Engineer: The target is a gamma-glutamylcyclotransferase AIG2-like domain-containing protein from Bacillales, possibly just one domain of it.

Its sequence is: MIPVFVYGTLLEGESNHHVVASYTLSSRPGVVYGKLYDCGDYPAIVLAGYGDGDLVEGWWLIVTEEGLARMDALEEYYGPGMPNDYERIWVRDARREEREGWIYAWADSRGCPAISGRSWRKYRESRQTVAERAPADPS

The starting antibody Fv is: VH: QVQLVQSGAEVKKPGASVKVSCKAFGYTFTDDLIHWVRQAPGQGLEWVGWIYPFIGKTNYAQKFQGRVTMTRDTSISTAYMELSRLRSDDTAVYYCARDELGSMELDIWGQGTMVTVSS VL: DIQMTQSPSSVSASVGDRVTIACRASESVTKLLNWYQQRPGKAPQLLIYAASKLQSGVPSRFSGSGSGTDFTLTINSLQPEDFATYYCQQDWLLPVTFGGGTKLEIK

Where is the binding site?

Analyst: Numbering each chain sequentially, the site combines a hydrophobic strand surface, including target Pro29, Val31, Trp59 and Ile62, with a charged loop from Arg95 to Arg99 and a helix carrying Lys122. All structures and binding effects here, however plausible, are computed rather than measured. Each step is compared with the template, the best design so far.

Engineer: How would you describe the impact of VH Ser103 to Tyr?

Analyst: Negligible, the prediction suggests, so the template stays. In CDR-H3, serine only grazes target Arg28 and Arg96. Tyrosine lies against Arg95 and Arg96 and hydrogen-bonds to Arg95. Losses elsewhere may offset that, including the contacts of VH Leu101 with target Pro29 and Glu57.

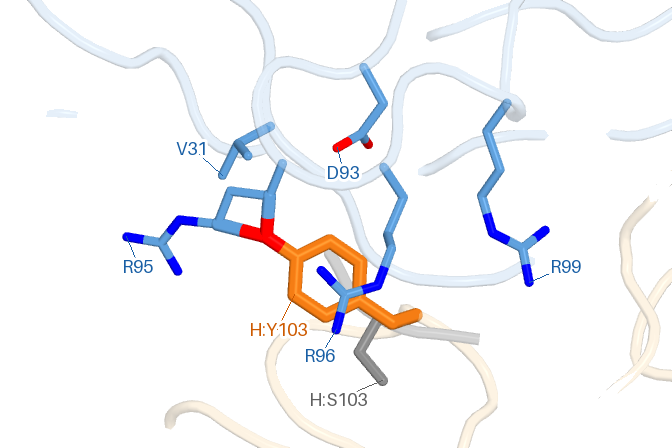
VH Ser103 to Tyr, with the old side chain gray, the new one orange, and target residues including Arg95 and Arg96 blue. In every panel, a dashed line is a polar contact in that particular model; the discussion ignores those that don't recur across predictions.

Engineer: Would VH Ser103 to Lys outcompete the template?

Analyst: Yes, it is predicted to, and it becomes the template. Lysine rests against target Arg95 and makes a backbone hydrogen bond to Arg96. Its flexible stem may suit this loop despite the like charges. As with tyrosine, target Arg28 gains a backbone hydrogen bond with VL Asp91 and loses its salt bridge to VH Asp99, so that exchange alone cannot explain the improvement.

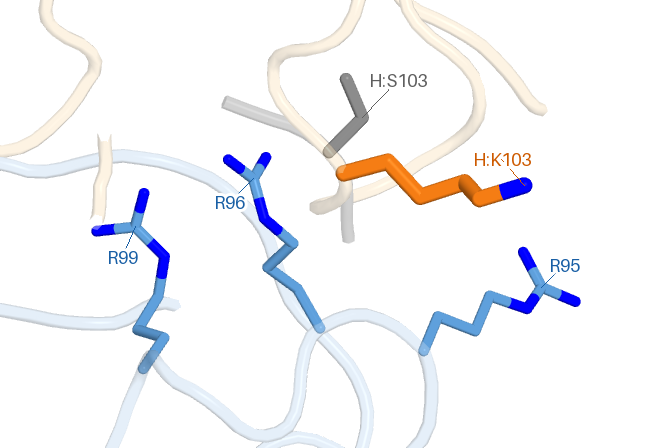
VH Ser103 to Lys beside target Arg95, Arg96 and Arg99.

Engineer: Can VH Asp31 to Trp out-bind the template?

Analyst: No, it is predicted to fall far short. This CDR-H1 aspartate sits near target Glu57, so removing its charge might seem helpful. Yet the variant has no reliable bound arrangement, perhaps because a bulky ring is hard to accommodate here.

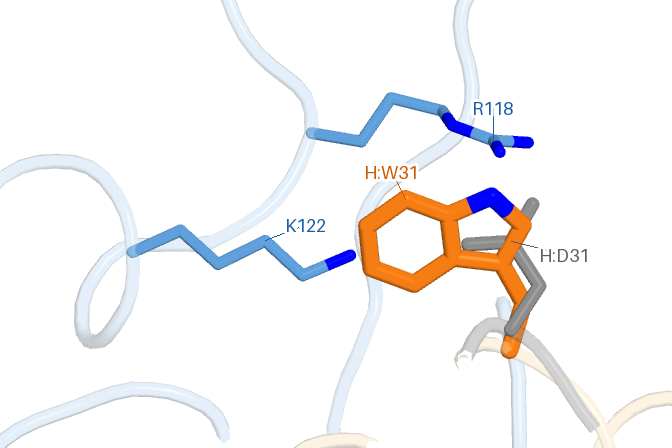
VH Asp31 to Trp, overlaid on the template's pose, with target Arg118 and Lys122.

Engineer: Does VL Asp91 to Gly gain or lose affinity?

Analyst: It loses a great deal of predicted affinity and cannot be placed with confidence. In CDR-L3, aspartate makes backbone hydrogen bonds to target Arg28 and Arg99 and a salt bridge with Arg96. Glycine removes the charge and may loosen the backbone that supports those bonds.

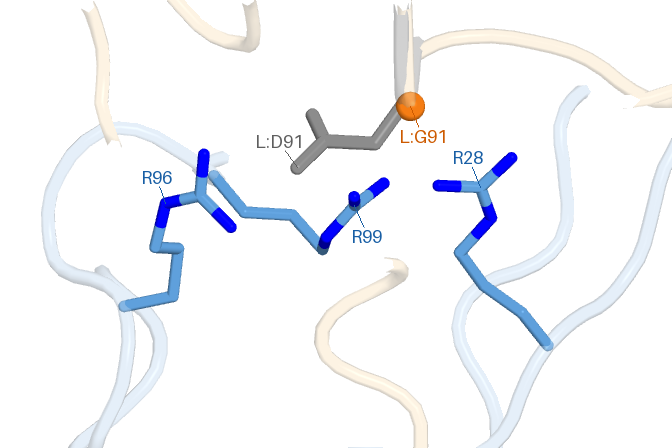
VL Asp91 to Gly, overlaid on the template's pose, with target Arg28, Arg96 and Arg99.

Engineer: I'm deciding whether to order VL Leu93 to Trp. Does it bind better or worse?

Analyst: Much worse, by prediction. This CDR-L3 leucine nestles against target Met1 and Ile62, with a backbone hydrogen bond to Arg28. No convincing complex emerges with tryptophan, whose rigid rings may be too large for the patch.

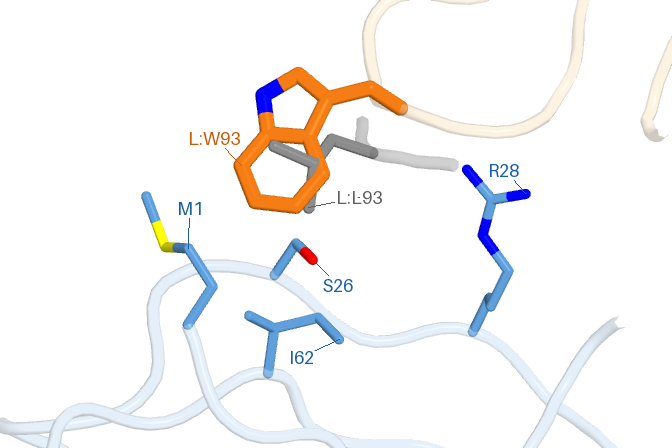
VL Leu93 to Trp among target Met1, Ser26, Arg28 and Ile62.

Engineer: What happens if we go with VH Leu101 to Gly plus VL Leu32 to Asn?

Analyst: Modelled binding gets far weaker, with no dependable pose. VH Leu101 in CDR-H3 covers target Pro29, Val31 and Glu57, while VL Leu32 in CDR-L1 touches Glu98. Both mutations remove nonpolar surface, and either could be responsible.

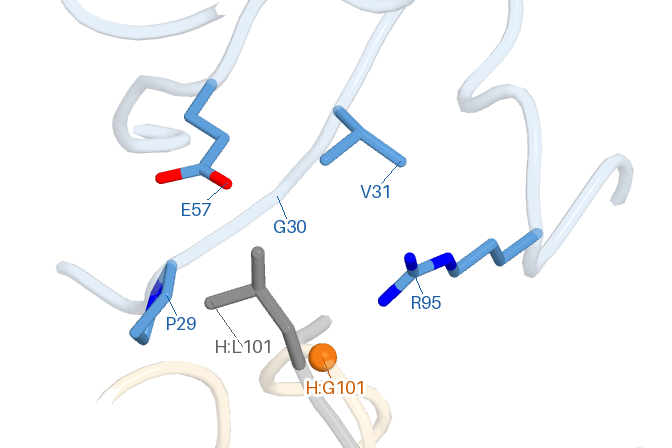
VH Leu101 to Gly near target Pro29, Val31, Glu57 and Arg95.

Engineer: How would you describe the impact of VL Asp91 to Tyr?

Analyst: Strongly negative, as predicted here, and its placement is uncertain. Tyrosine cannot reproduce the salt bridge to target Arg96. Since both tiny and large replacements fare badly, I infer that this arginine cluster favors a compact acid.

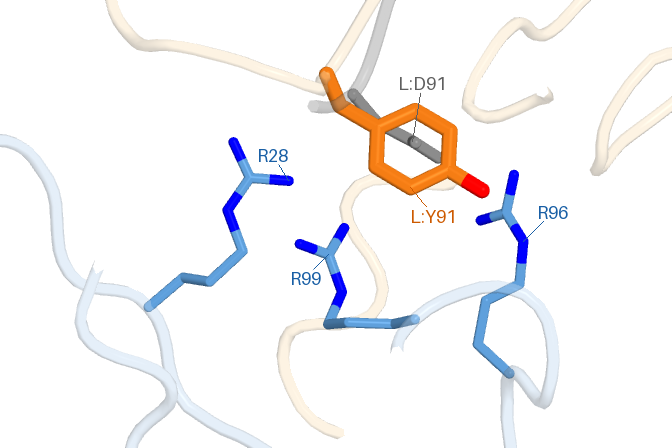
VL Asp91 to Tyr, overlaid on the template's pose, with target Arg28, Arg96 and Arg99.

Engineer: Would VH Leu33 to Phe outcompete the template?

Analyst: No, it is expected to lose by a wide margin. Leucine in CDR-H1 sits against target Pro29. Phenylalanine is also hydrophobic, but yields no trustworthy pose, suggesting that size and shape matter at this contact.

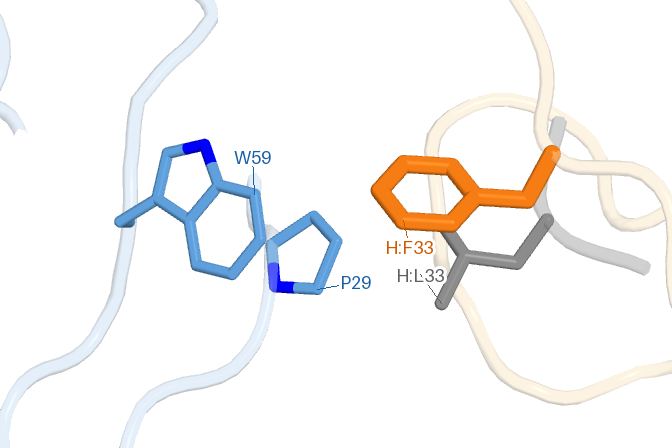
VH Leu33 to Phe beside target Pro29 and Trp59.

Engineer: Can VL Leu93 to Met out-bind the template?

Analyst: Yes, in the predictions it can, and it joins VH Lys103 in the template. Methionine keeps the contact with target Ile62 and reaches Leu25 and Ser26, giving up Met1 and the backbone bond to Arg28. An unbranched, flexible chain may follow this surface better than leucine or tryptophan.

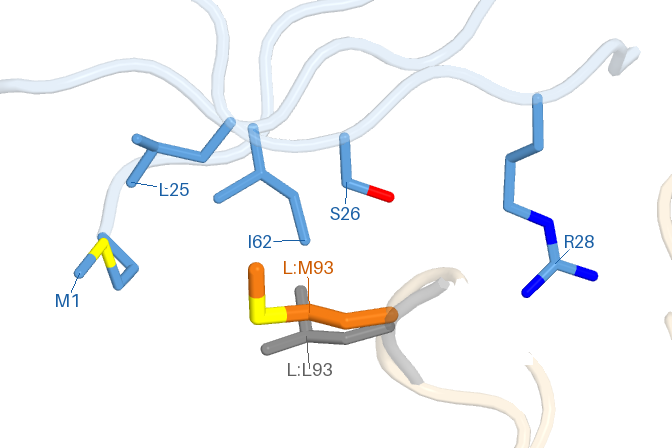
VL Leu93 to Met among target Met1, Leu25, Ser26, Arg28 and Ile62.

Engineer: Explain whether VL Leu94 to Trp gains or loses affinity.

Analyst: Computed affinity drops sharply. This CDR-L3 leucine makes a backbone hydrogen bond to target Ser26, which requires a close approach to the strand. Tryptophan might obstruct that, though the variant's structure is too uncertain to tell.

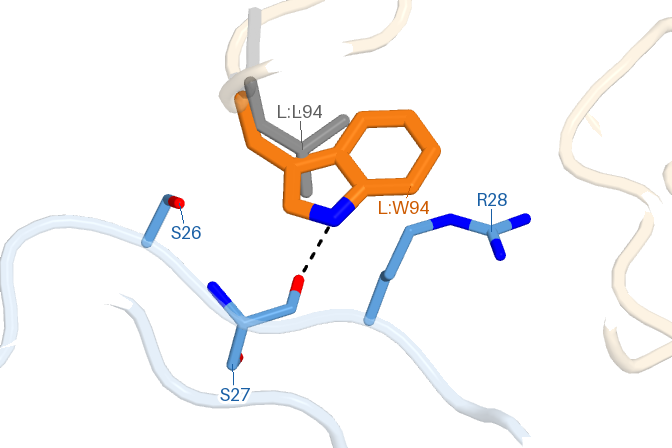
VL Leu94 to Trp beside target Ser26, Ser27 and Arg28.

Engineer: If I order VH Asp32 to Thr, should I expect better or worse binding?

Analyst: Neither; predicted binding is about the same. Neither residue holds a lasting target contact from this CDR-H1 position. VL Trp92 gains a backbone hydrogen bond to target Arg99 without evident benefit, so the template keeps aspartate.

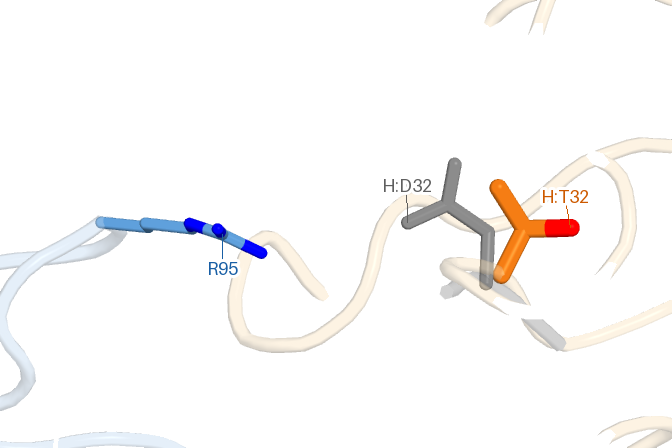
VH Asp32 to Thr with target Arg95.

Engineer: What happens with VH Phe54 to Arg together with VL Ala50 to Trp?

Analyst: Predicted binding gets much weaker, and no clear docking position emerges. Phenylalanine in CDR-H2 leans on target Lys122, and alanine in CDR-L2 on Glu98. Arginine could repel that lysine, or tryptophan could crowd the charged loop, but the effects cannot be separated.

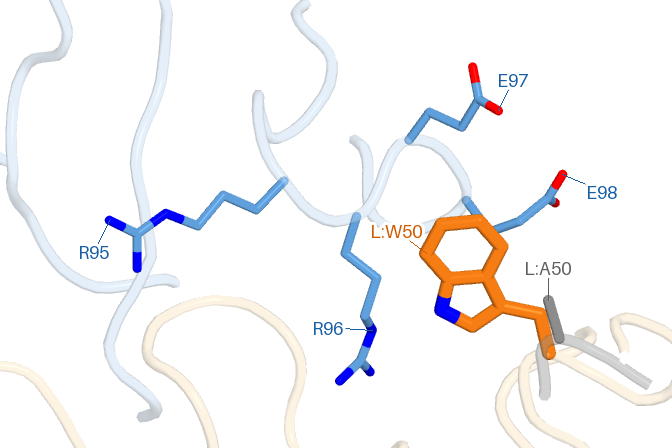
VL Ala50 to Trp beside target Arg95, Arg96, Glu97 and Glu98.

Engineer: What is the impact of VH Asp31 to Tyr?

Analyst: Strongly negative, according to the prediction. Neither the template's aspartate nor the tyrosine steadily touches the target, and VH Lys103 and VL Tyr49 even gain packing against target Arg96. The contacts don't explain the loss, although it echoes the tryptophan result here.

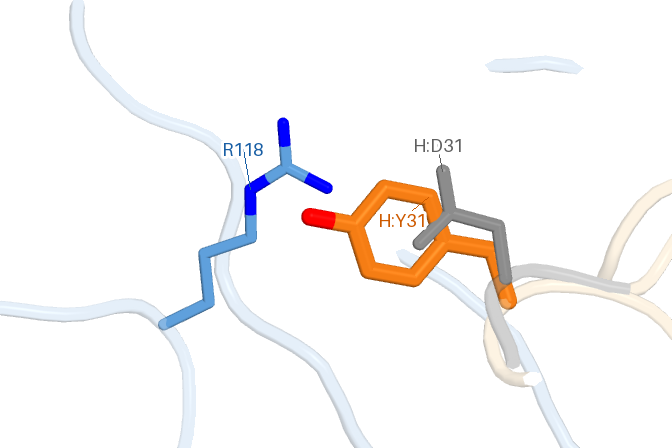
VH Asp31 to Tyr with target Arg118.

Engineer: Would VH Asp32 to Asn outcompete the template?

Analyst: Plausibly not; they are modelled as evenly matched, and the template stays. Asparagine, like aspartate, makes no persistent target contact. Together with threonine, it suggests that the charge here is dispensable.

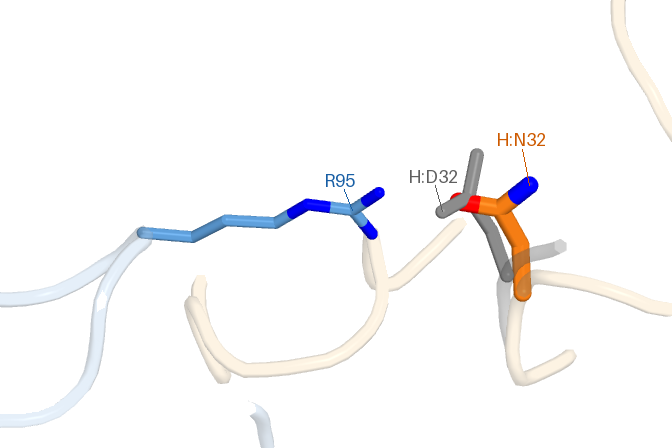
VH Asp32 to Asn with target Arg95.

Engineer: Can VH Phe54 to Asn combined with VH Leu101 to Ile out-bind the template?

Analyst: Yes, it is predicted to, and both are carried forward. Asparagine replaces packing against target Lys122 with a hydrogen bond. In this template, leucine touches only target Pro29, whereas isoleucine also meets Val31 and makes a backbone hydrogen bond to Arg95. A polar partner for lysine and a better hydrophobic fit are both plausible, but neither mutation can be credited alone.

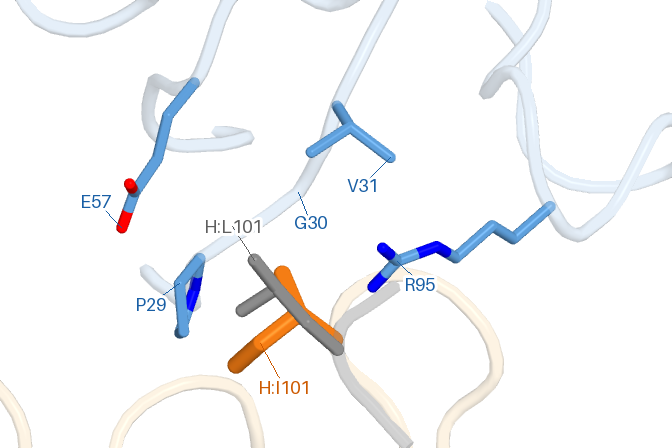
VH Leu101 to Ile near target Pro29, Val31, Glu57 and Arg95.

Engineer: Does VL Asn34 to Thr gain or lose affinity?

Analyst: Neither; computed affinity is about the same, so asparagine stays. From CDR-L1 it only brushes target Arg96, and threonine has no stable contact. VH Lys103 loses its backbone bond to that arginine and their like charges come close, apparently at little net cost.

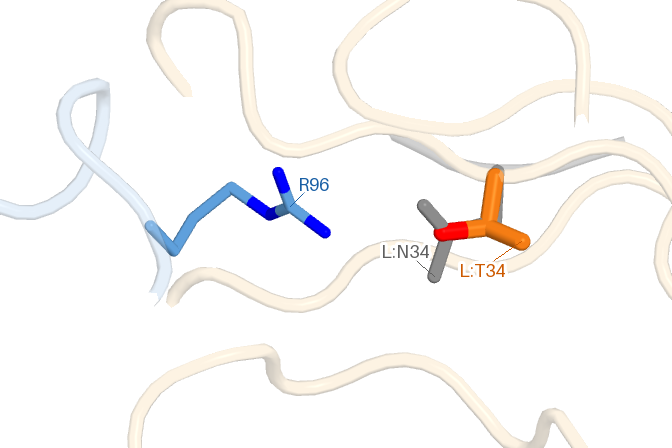
VL Asn34 to Thr with target Arg96.

Engineer: Which design ranks best overall?

Analyst: The one with VH Phe54 to Asn, Leu101 to Ile and Ser103 to Lys, plus VL Leu93 to Met. Its predicted binding is far better than the start's, and its interface is modelled with confidence.

Its sequence is: VH: QVQLVQSGAEVKKPGASVKVSCKAFGYTFTDDLIHWVRQAPGQGLEWVGWIYPNIGKTNYAQKFQGRVTMTRDTSISTAYMELSRLRSDDTAVYYCARDEIGKMELDIWGQGTMVTVSS VL: DIQMTQSPSSVSASVGDRVTIACRASESVTKLLNWYQQRPGKAPQLLIYAASKLQSGVPSRFSGSGSGTDFTLTINSLQPEDFATYYCQQDWMLPVTFGGGTKLEIK

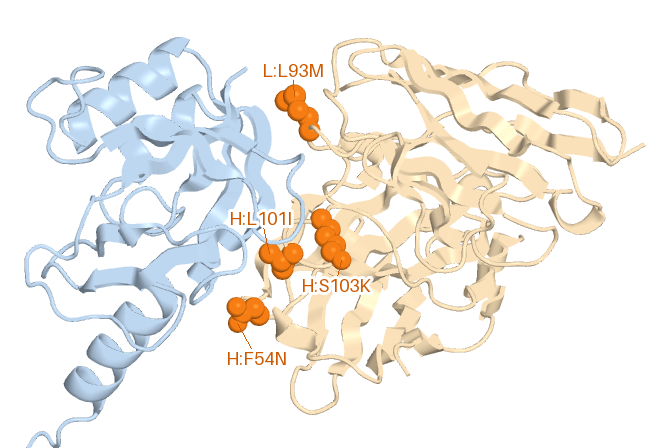
The final complex, with the target pale blue, the binder pale orange, and side chains that differ from the start as orange spheres.

Engineer: What does this target want from a binder?

Analyst: On the strands, the predictions favor medium-sized aliphatic side chains: VH Leu33 and Ile101 at target Pro29, and VL Met93, which in the final design meets Met1, Ser26 and Ile62. VL Leu94 holds a backbone bond to target Ser26. VH Trp50, VH Tyr52 and VL Trp92 add aromatic packing, though no step varies them.

Around the charged loop, they favor a small acid at VL 91, bonded through the backbone to target Arg28 and Arg99, and a flexible lysine at VH 103 along Arg95. Untested salt bridges also link VH Glu105 to target Arg96, and VL Lys53 to Glu97 and Glu98. At the helix, neutral, polar VH Asn54 appears to suit target Lys122, with evidence only alongside VH Ile101.

VH 32 and VL 34 tolerate the small polar replacements tried. The predictions disfavor new aromatic rings at VH 31 and 33 and VL 91, 93 and 94, as well as glycine at VL 91. They also disfavor VH Gly101 with VL Asn32, and VH Arg54 with VL Trp50, each judged only as a pair.